# Reading a nanobody interface, one round at a time

## The two chains and the site

The target is a glyoxalase/bleomycin resistance protein/dioxygenase from Neptuniibacter: MDFEFYAQRVFVTGFTEAVEFYSKVFSREPEFSDQSLGWAEFNLGGAKLALERLDADSDEVKELVGRFVGISLQVEDVSQSYRELVEQGVKFTGEPEKQVWGGTLAHFSDPEGNVISLFSM

The starting binder is a nanobody (VHH) of 119 residues: QVQLQESGGGLVQSGGSLRLSCAASRNSASILVAGWYRQAPGNQRELVASIRLFGTKYYVDSVKGRFTISRDIAENTVYLQMNSLNPEDTAVYYCKGLVSYDNKASFYWGKGTQVTVSS

Backbone model:
């Protein structure tokens, strides 16, 4: 049995706003996007981040939207990325913090509270 | 060339049922994300239901409880089960899908299938 990583799913209820947000953060358009189907894919260097729309009154919203997603995106310099993204209006849960393992870590939120991590060595 | 083809439309009395199918024209093509749309005369094409890659479904309010979207991955086919039909459901129904074929993916529309619900 061979496994291949396809995509990390990020759940949203405001699909158009989410596509705009992640396009801004990633400085690129999604590889695929369809608002009425509620599906978009961003290619992040061999792995994908997929935006998936949930119905706003779905029971799943409480569990799947506004969560710590648990992905880490590597950048060259987290402190520089932090300043650039804050200038663009992106919210972070705190300032970049140096870690005991030698890297620097920061976390940003999308408009619905989904949290994604940035790190650099 | 990849095409999507709808089938299962026709004439049915109010209260009846129909099952629409949407299939890709190539056996090795995979429908990853799909939706059913409809267009009544004089109206714009509008979404009815969608199914995403991992099975998450969405329905517009006017069809909730009456229509069910599903997918058979082995048959590479997307279905719309339409129950409790009424004359307002009369329209041409279209399938749209993100289809992967030969390591490329793109969105395609089907050619449509007519559904007519008589009173």
């Amino acid at each position: 049995m061979d496994f291949e990583f396809y995509a990390q799913r990020v759940f949203v209820t405001g699909f158009t706003e989410a596509v705009e947000f992640y396009s801004k953060v990633f400085s690129r358009e999604p590889e695929f996007s369809d608002q009425s189907l509620g599906w978009a894919e961003f290619n992040l260097g061999g792995a994908k981040l997929a935006l998936e729309r949930l119905d706003a009154d779905s029971d799943e919203v409480k569990e799947l939207v506004g969560r710590f997603v648990g992905i880490s995106l590597q950048v060259e310099d987290v402190s520089q990325s932090y300043r650039e993204l804050v200038e663009q209006g992106v919210k972070f849960t705190g300032e970049p913090e140096k870690q005991v393992w030698g890297g620097t870590l920061a976390h940003f939120s999308d408009p619905e509270g989904n949290v994604i991590s940035l790190f650099s060595m | 060339q990849v095409q999507l083809q709808e089938s299962g439309g026709g004439l049915v009395q109010s209260g009846g049922s129909l099952r629409l199918s949407c299939a890709a024209s190539r056996n090795s093509a995979s429908i990853l994300v799909a939706g059913w749309y409809r267009q009544a005369p004089g109206n714009q094409r509008e979404l009815v239901a969608s199914i995403r890659l991992f099975g998450t479904k969405y329905y517009v309010d006017s069809v909730k409880g009456r229509f069910t979207i599903s997918r058979d991955i082995a048959e590479n086919t997307v279905y719309l089960q339409m129950n409790s039909l009424n004359p307002e459901d009369t329209a041409v129904y279209y399938c749209k899908g993100l289809v992967s074929y030969d390591n490329k993916a793109s969105f395609y529309w089907g050619k449509g299938t007519q559904v007519t619900v008589s009173s």

The site on the target takes in strand residues R9, F11, F32, S33, D34, W39, E41, K48, E52 and R53, helical residues S36 and L37, and loop residues Y6, L54, D55 and D57. Numbering runs sequentially along each chain and follows no antibody scheme.

Every structure and outcome here is a computer's prediction, and none comes from an experiment. Each round makes substitutions in the working design, the best binder so far, and is compared with it. At the start, the nanobody cannot be placed reliably on the target.

## CDR2 and CDR3

Round 1 tries L53->I + F107->T, in CDR2 and CDR3 respectively. Neither original residue has a known partner yet. The pair ranks worse and is dropped. The binder's position remains uncertain, so contacts offer no explanation.

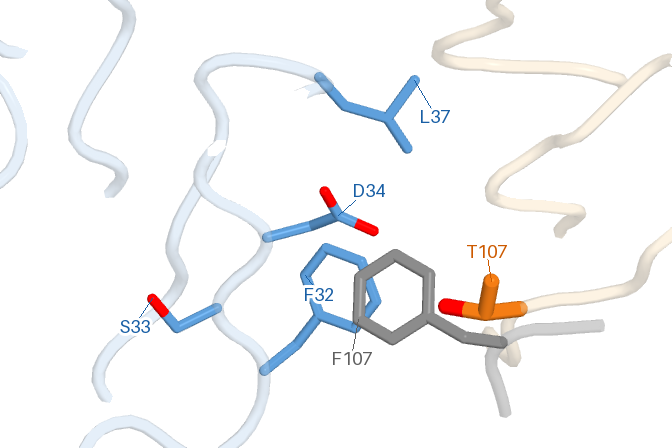
F107->T near target F32, S33, D34 and L37, with the old side chain in gray, the new one in orange and target residues in blue. Only one of the repeated predictions is pictured each time, with dashes for its possible hydrogen bonds; some don't hold up in repeat predictions, and the text doesn't count them.

Round 2 makes F107->N alone, again with no established contacts to go on. The result is a predicted loss. There is still no reliable placement, though a small polar side chain appears to serve less well here than the aromatic ring.

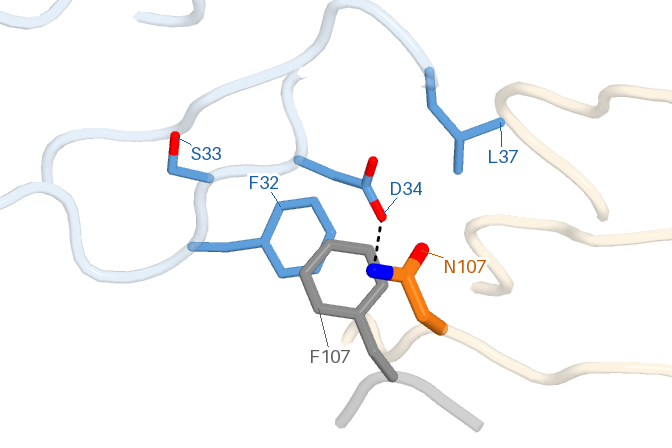
F107->N beside target F32, S33, D34 and L37.

Round 3 brings R52->S + S106->A, in CDR2 and CDR3, to the still unplaced binder. This is predicted to boost binding greatly, and it becomes the working design. A defined interface appears: binder S52 nestles against target W39 and E52 and hydrogen bonds to E52, while binder A106 only grazes target F32. Arginine might seem the natural partner for a glutamate, but it may be too long for this spot, where a short hydroxyl fits. This round alone cannot divide the credit.

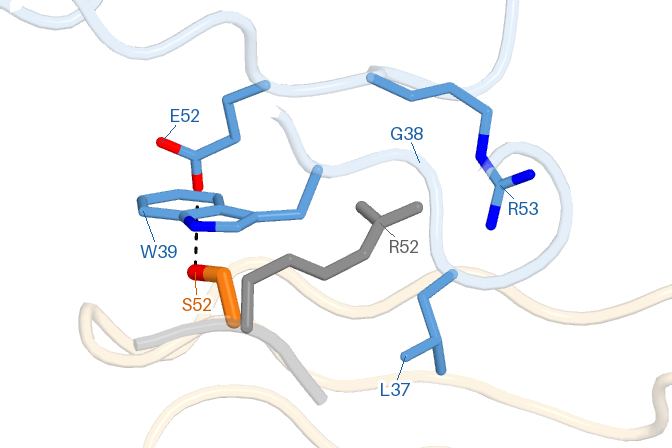
R52->S among target L37, G38, W39, E52 and R53.

Round 4 tests Y58->S in CDR2, where the tyrosine lies against target R53 and D55. The variant ranks worse. Serine hydrogen bonds to both residues, the backbone of binder Y59 bonds to target D55, and binder D61 is no longer close to the like-charged target D57. However, binder K64 loses its salt bridge to target D55. The new hydrogen bonds probably cannot repay the loss of that bridge and the ring's broad surface.

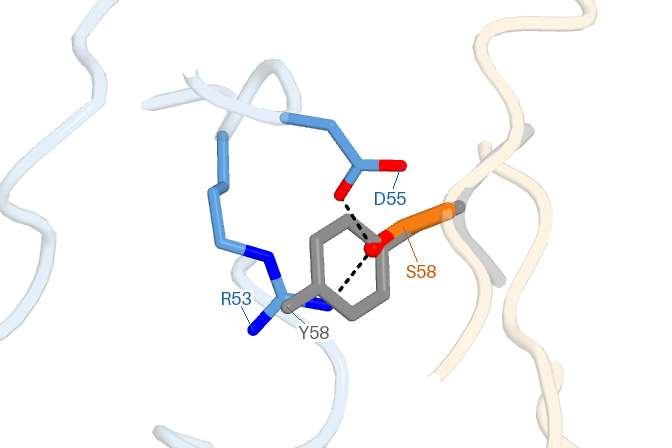
Y58->S with target R53 and D55.

Round 5 combines L53->V + A105->K. The CDR2 leucine rests on target Y6, and the CDR3 alanine on target F32. The combination is predicted to strengthen binding, and both substitutions are carried forward. Binder V53 now meets target W39. Binder K105 keeps the F32 contact, hydrogen bonds to target Y6 and forms a salt bridge with target E41, although target K48 is nearby. The close approach of binder D61 to target D57 also disappears. Lysine plausibly suits this patch because its carbon chain can cover a ring while its tip reaches an acid, but its effect is not isolated.

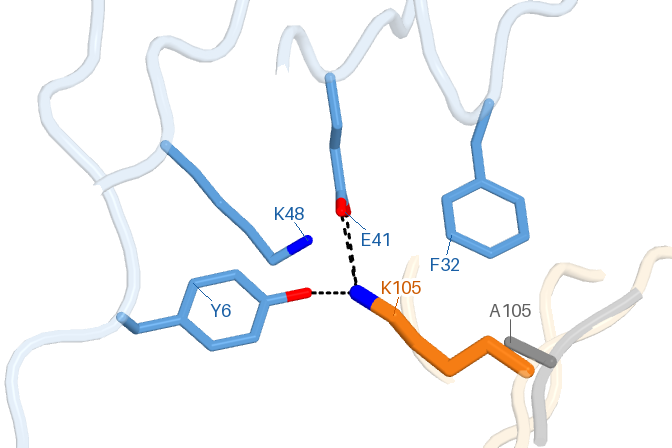
A105->K amid target Y6, F32, E41 and K48.

## The edges of CDR3 and CDR1

Round 6 makes Y101->E in CDR3, at a tyrosine with no lasting target contact. Predicted binding is essentially unchanged, and the working design stays. Glutamate finds no partner either, which is probably why such a large chemical change matters so little.

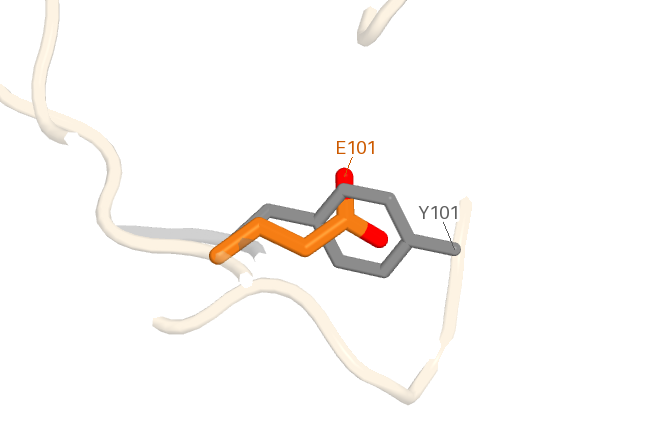
Y101->E, with no target residue close enough to draw.

Round 7 turns to CDR1 with S28->N, another position without a steady partner. The variant ranks about level and is not kept. Asparagine also stays clear of the target. Elsewhere, binder L47 loses touch with target S36 and binder K96 with target L37, so these contacts can apparently lapse at little cost.

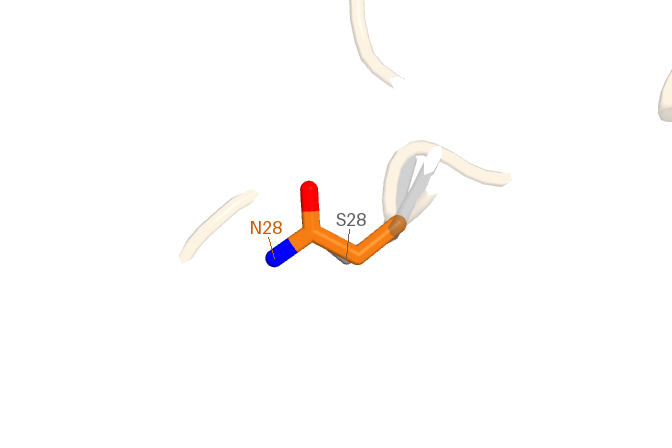
S28->N, with no target residue within drawing range.

## The CDR2 face and the neighboring hydrophobic patch

Round 8 pairs T56->H + Y58->A in CDR2. The threonine hydrogen bonds to target E52, and the tyrosine covers target R53 and D55. A large predicted loss follows. Histidine reaches target L54 and bonds to target E60 in place of E52, while alanine hardly reaches the tyrosine's partners. Binder S50 loses its hydrogen bond to target R53, K64 its salt bridge, and K96 its contact with target L37. Removing two neighboring supports likely loosens the whole face.

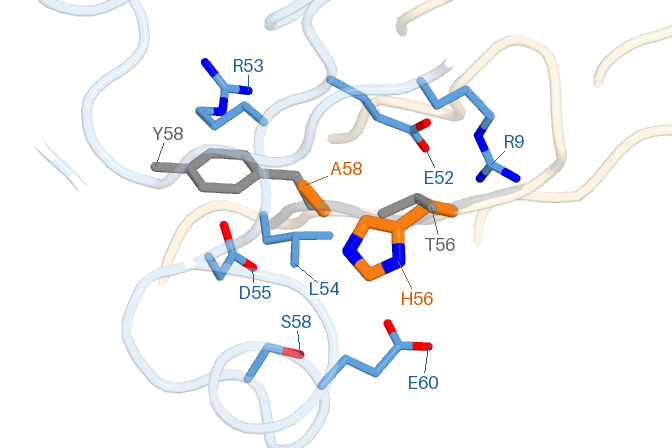
T56->H + Y58->A near target R9, E52, R53, L54, D55, S58 and E60.

Round 9 tries A34->L + L98->T. In CDR1, A34 just brushes target L37, and in CDR3, L98 sits against target F32. The design ranks far worse, and the binder can no longer be placed reliably. Leucine may crowd position 34, or threonine may be too small and polar for F32, but no contacts remain to decide the matter.

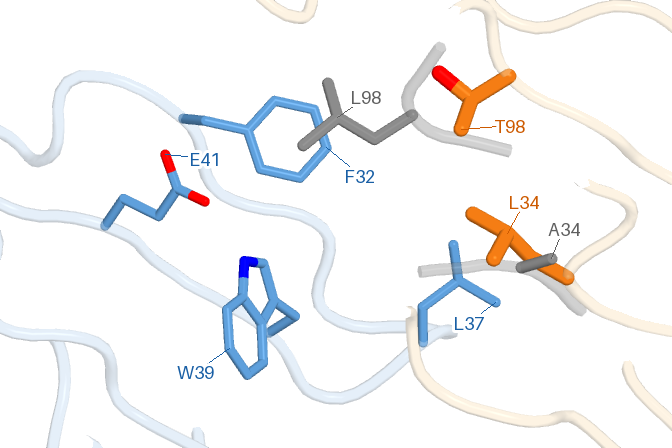
A34->L + L98->T near target F32, L37, W39 and E41.

Round 10 makes V53->A, shortening the side chain that touches target W39. There is no appreciable predicted change, and valine stays. Alanine still reaches W39, suggesting that a small nonpolar group is enough.

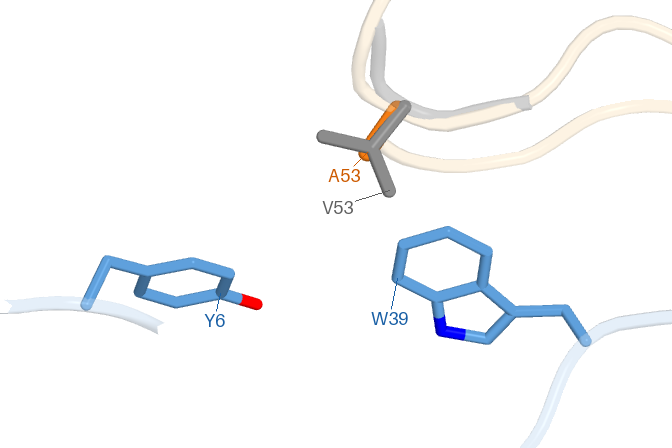
V53->A with target Y6 and W39.

Round 11 introduces T56->D + Y58->F, replacing the hydroxyl that bonds to target E52 and the tyrosine over target R53 and D55. The pair is predicted to diminish binding. Phenylalanine keeps the tyrosine's contacts, though binder K96 leaves target L37. Aspartate gains a salt bridge with target R9 but puts a negative charge beside target E52. Trading a hydrogen bond for repulsion is the likelier cause.

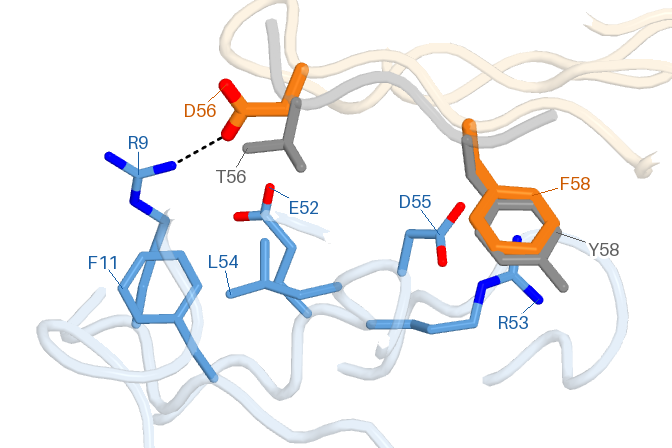
T56->D + Y58->F near target R9, F11, E52, R53, L54 and D55.

Round 12 enlarges two CDR2 aromatics with F54->Y + Y58->W. Binder F54 fits against target Y6, R9 and W39, and Y58 against target R53 and D55. The result ranks much worse. Tryptophan keeps the partners of position 58, but Y54 loses target Y6, and binder S50 and K96 both part from target L37. The extra bulk may shift the loop, though either ring could be responsible.

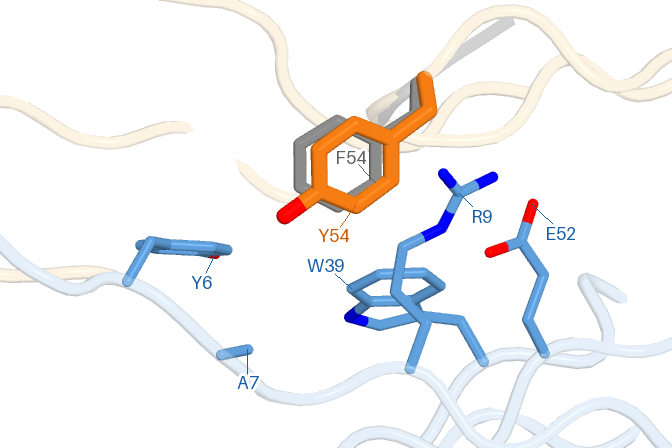
F54->Y among target Y6, A7, R9, W39 and E52.

Round 13 changes the same two rings, with the same starting contacts, through F54->H + Y58->D. This is predicted to weaken binding sharply. Histidine retains only target R9. Aspartate forms a salt bridge with target R53 but sits near the like-charged D55. Binder L32 settles onto target Y6, while S50 loses its bond to target R53 and K96 its contact with target L37. Polar side chains seem to be poor replacements for this aromatic packing.

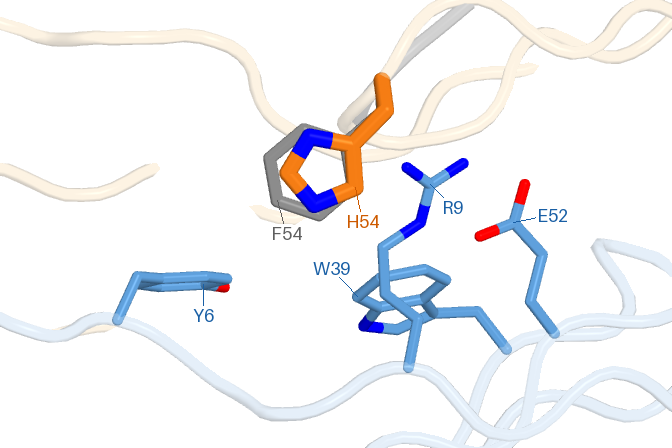
F54->H among target Y6, R9, W39 and E52.

## Target Y6, E52 and F32 and the loops around them

Round 14 makes L32->G in CDR1, where leucine makes only glancing contact with target Y6. It yields a predicted gain and becomes the working design. Glycine has no steady partner. Binder T56 now lies snugly against target E52, while binder K105 gives up its hydrogen bond to target Y6. Less bulk or a more flexible backbone may let the loops settle, but the contacts do not clearly explain the gain.

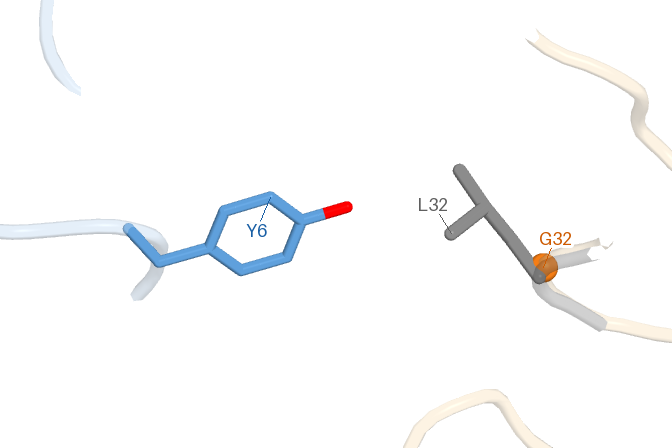
L32->G beside target Y6.

Round 15 tests T56->L, at the threonine that both touches and hydrogen bonds to target E52. It ranks worse. Leucine contacts target F11, E52 and L54, but its side chain cannot donate a hydrogen bond. As with histidine and aspartate, the E52 bond is gone, and here it appears to be worth more than the added nonpolar contact.

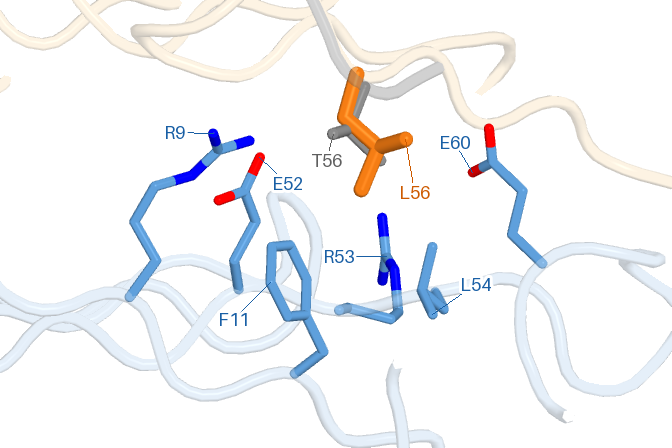
T56->L near target R9, F11, E52, R53, L54 and E60.

Round 16 joins Y59->R + L98->I. In CDR2, Y59 skims target D55, and in CDR3, L98 rests against target F32. The predicted loss is large. Arginine also only skims D55 and makes no salt bridge. Isoleucine leaves F32 for a faint contact with target W39, and binder K96 loses target L37. Like threonine in round 9, isoleucine branches close to the backbone, which may suit this position poorly, but neither is tested alone.

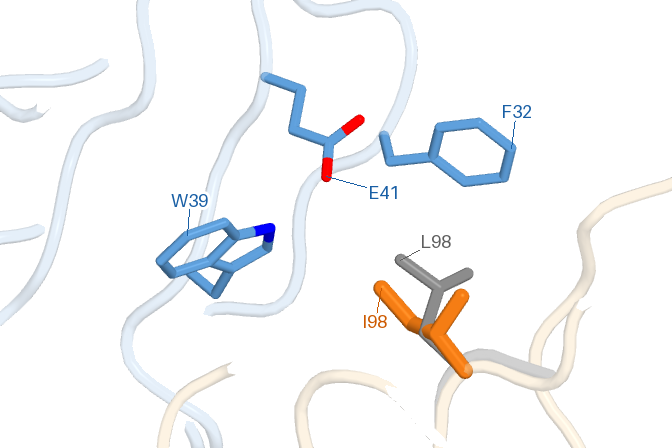
L98->I with target F32, W39 and E41.

Round 17 tries Y58->F + A106->S. The tyrosine covers target R53 and D55, and the alanine lightly touches target F32. The variant ranks about the same and is not adopted. Both new residues keep those contacts. Unless two effects cancel, the tyrosine's hydroxyl is dispensable and position 106 accepts either small residue. That points to T56->D as the main cost in round 11 and R52->S as the main gain in round 3.

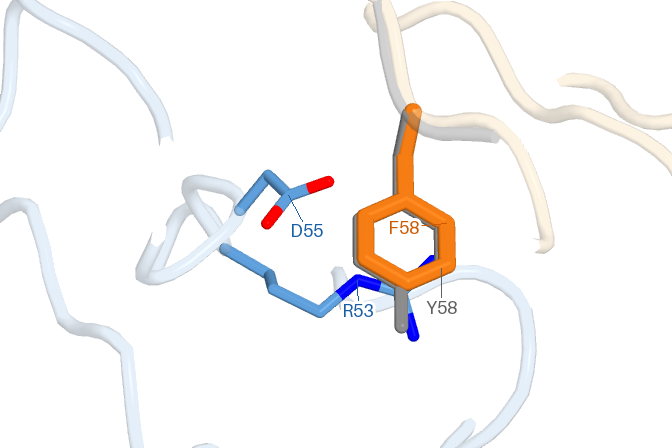
Y58->F with target R53 and D55.

Round 18 makes F54->H + Y58->A, replacing the ring against target Y6, R9 and W39 and the ring over target R53 and D55. Predicted binding falls steeply. Histidine touches and hydrogen bonds to R9 but loses Y6 and W39, and alanine barely reaches D55. Also gone are the bond from binder S50 to target R53, the close fit of binder T56 against target E52, and the salt bridge from binder K64 to target D55. Again, a new polar contact seems unable to offset lost ring surface.

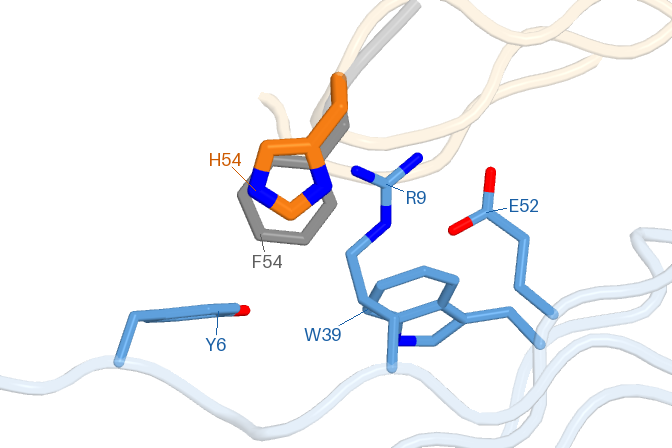
F54->H beside target Y6, R9, W39 and E52.

## The whole interface

The best design comes from round 14 and carries L32->G + R52->S + L53->V + A105->K + S106->A. It ranks far better than the start, and its interface is predicted with confidence.

Its sequence is: QVQLQESGGGLVQSGGSLRLSCAASRNSASIGVAGWYRQAPGNQRELVASISVFGTKYYVDSVKGRFTISRDIAENTVYLQMNSLNPEDTAVYYCKGLVSYDNKKAFYWGKGTQVTVSS

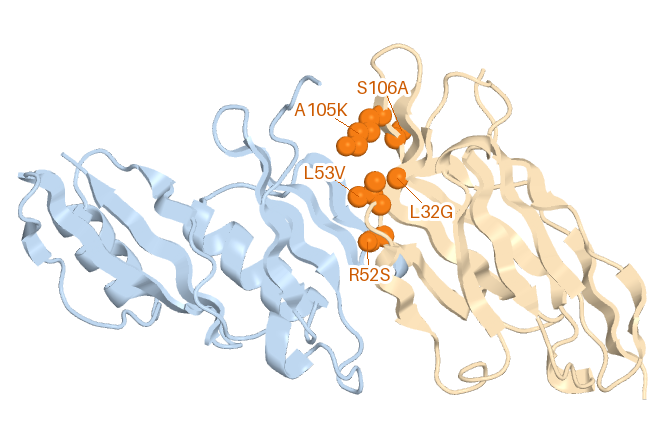
The final complex, with the target in pale blue, the binder in pale orange and side chains that differ from the start as orange spheres.

The predictions favor an interface led by CDR2, with small hydroxyl side chains at binder positions 52 and 56 to bond to target E52. They favor phenylalanine at 54 against target Y6, R9 and W39, although that position is never varied alone. Position 58 does best with tyrosine or phenylalanine over target R53 and D55, position 53 needs only a small nonpolar group against target W39, and glycine outranks leucine at 32.

In CDR3, the favored arrangement has L98 and K105 against target F32, with K105 paired to target E41, and F107 across target S33, D34 and L37. Supporting contacts, not tested directly, include binder V33, Y37, L47 and S50 around target S36 and L37, and salt bridges from binder K96 to target D34 and binder K64 to target D55 and D57.

The predictions argue against a long side chain at binder position 52, acids beside target E52 or D55, and larger or more polar replacements for the CDR2 rings. They also counsel caution with threonine or isoleucine at 98. On this surface, a new hydrogen bond or salt bridge is not expected to pay for the loss of a well-fitted ring.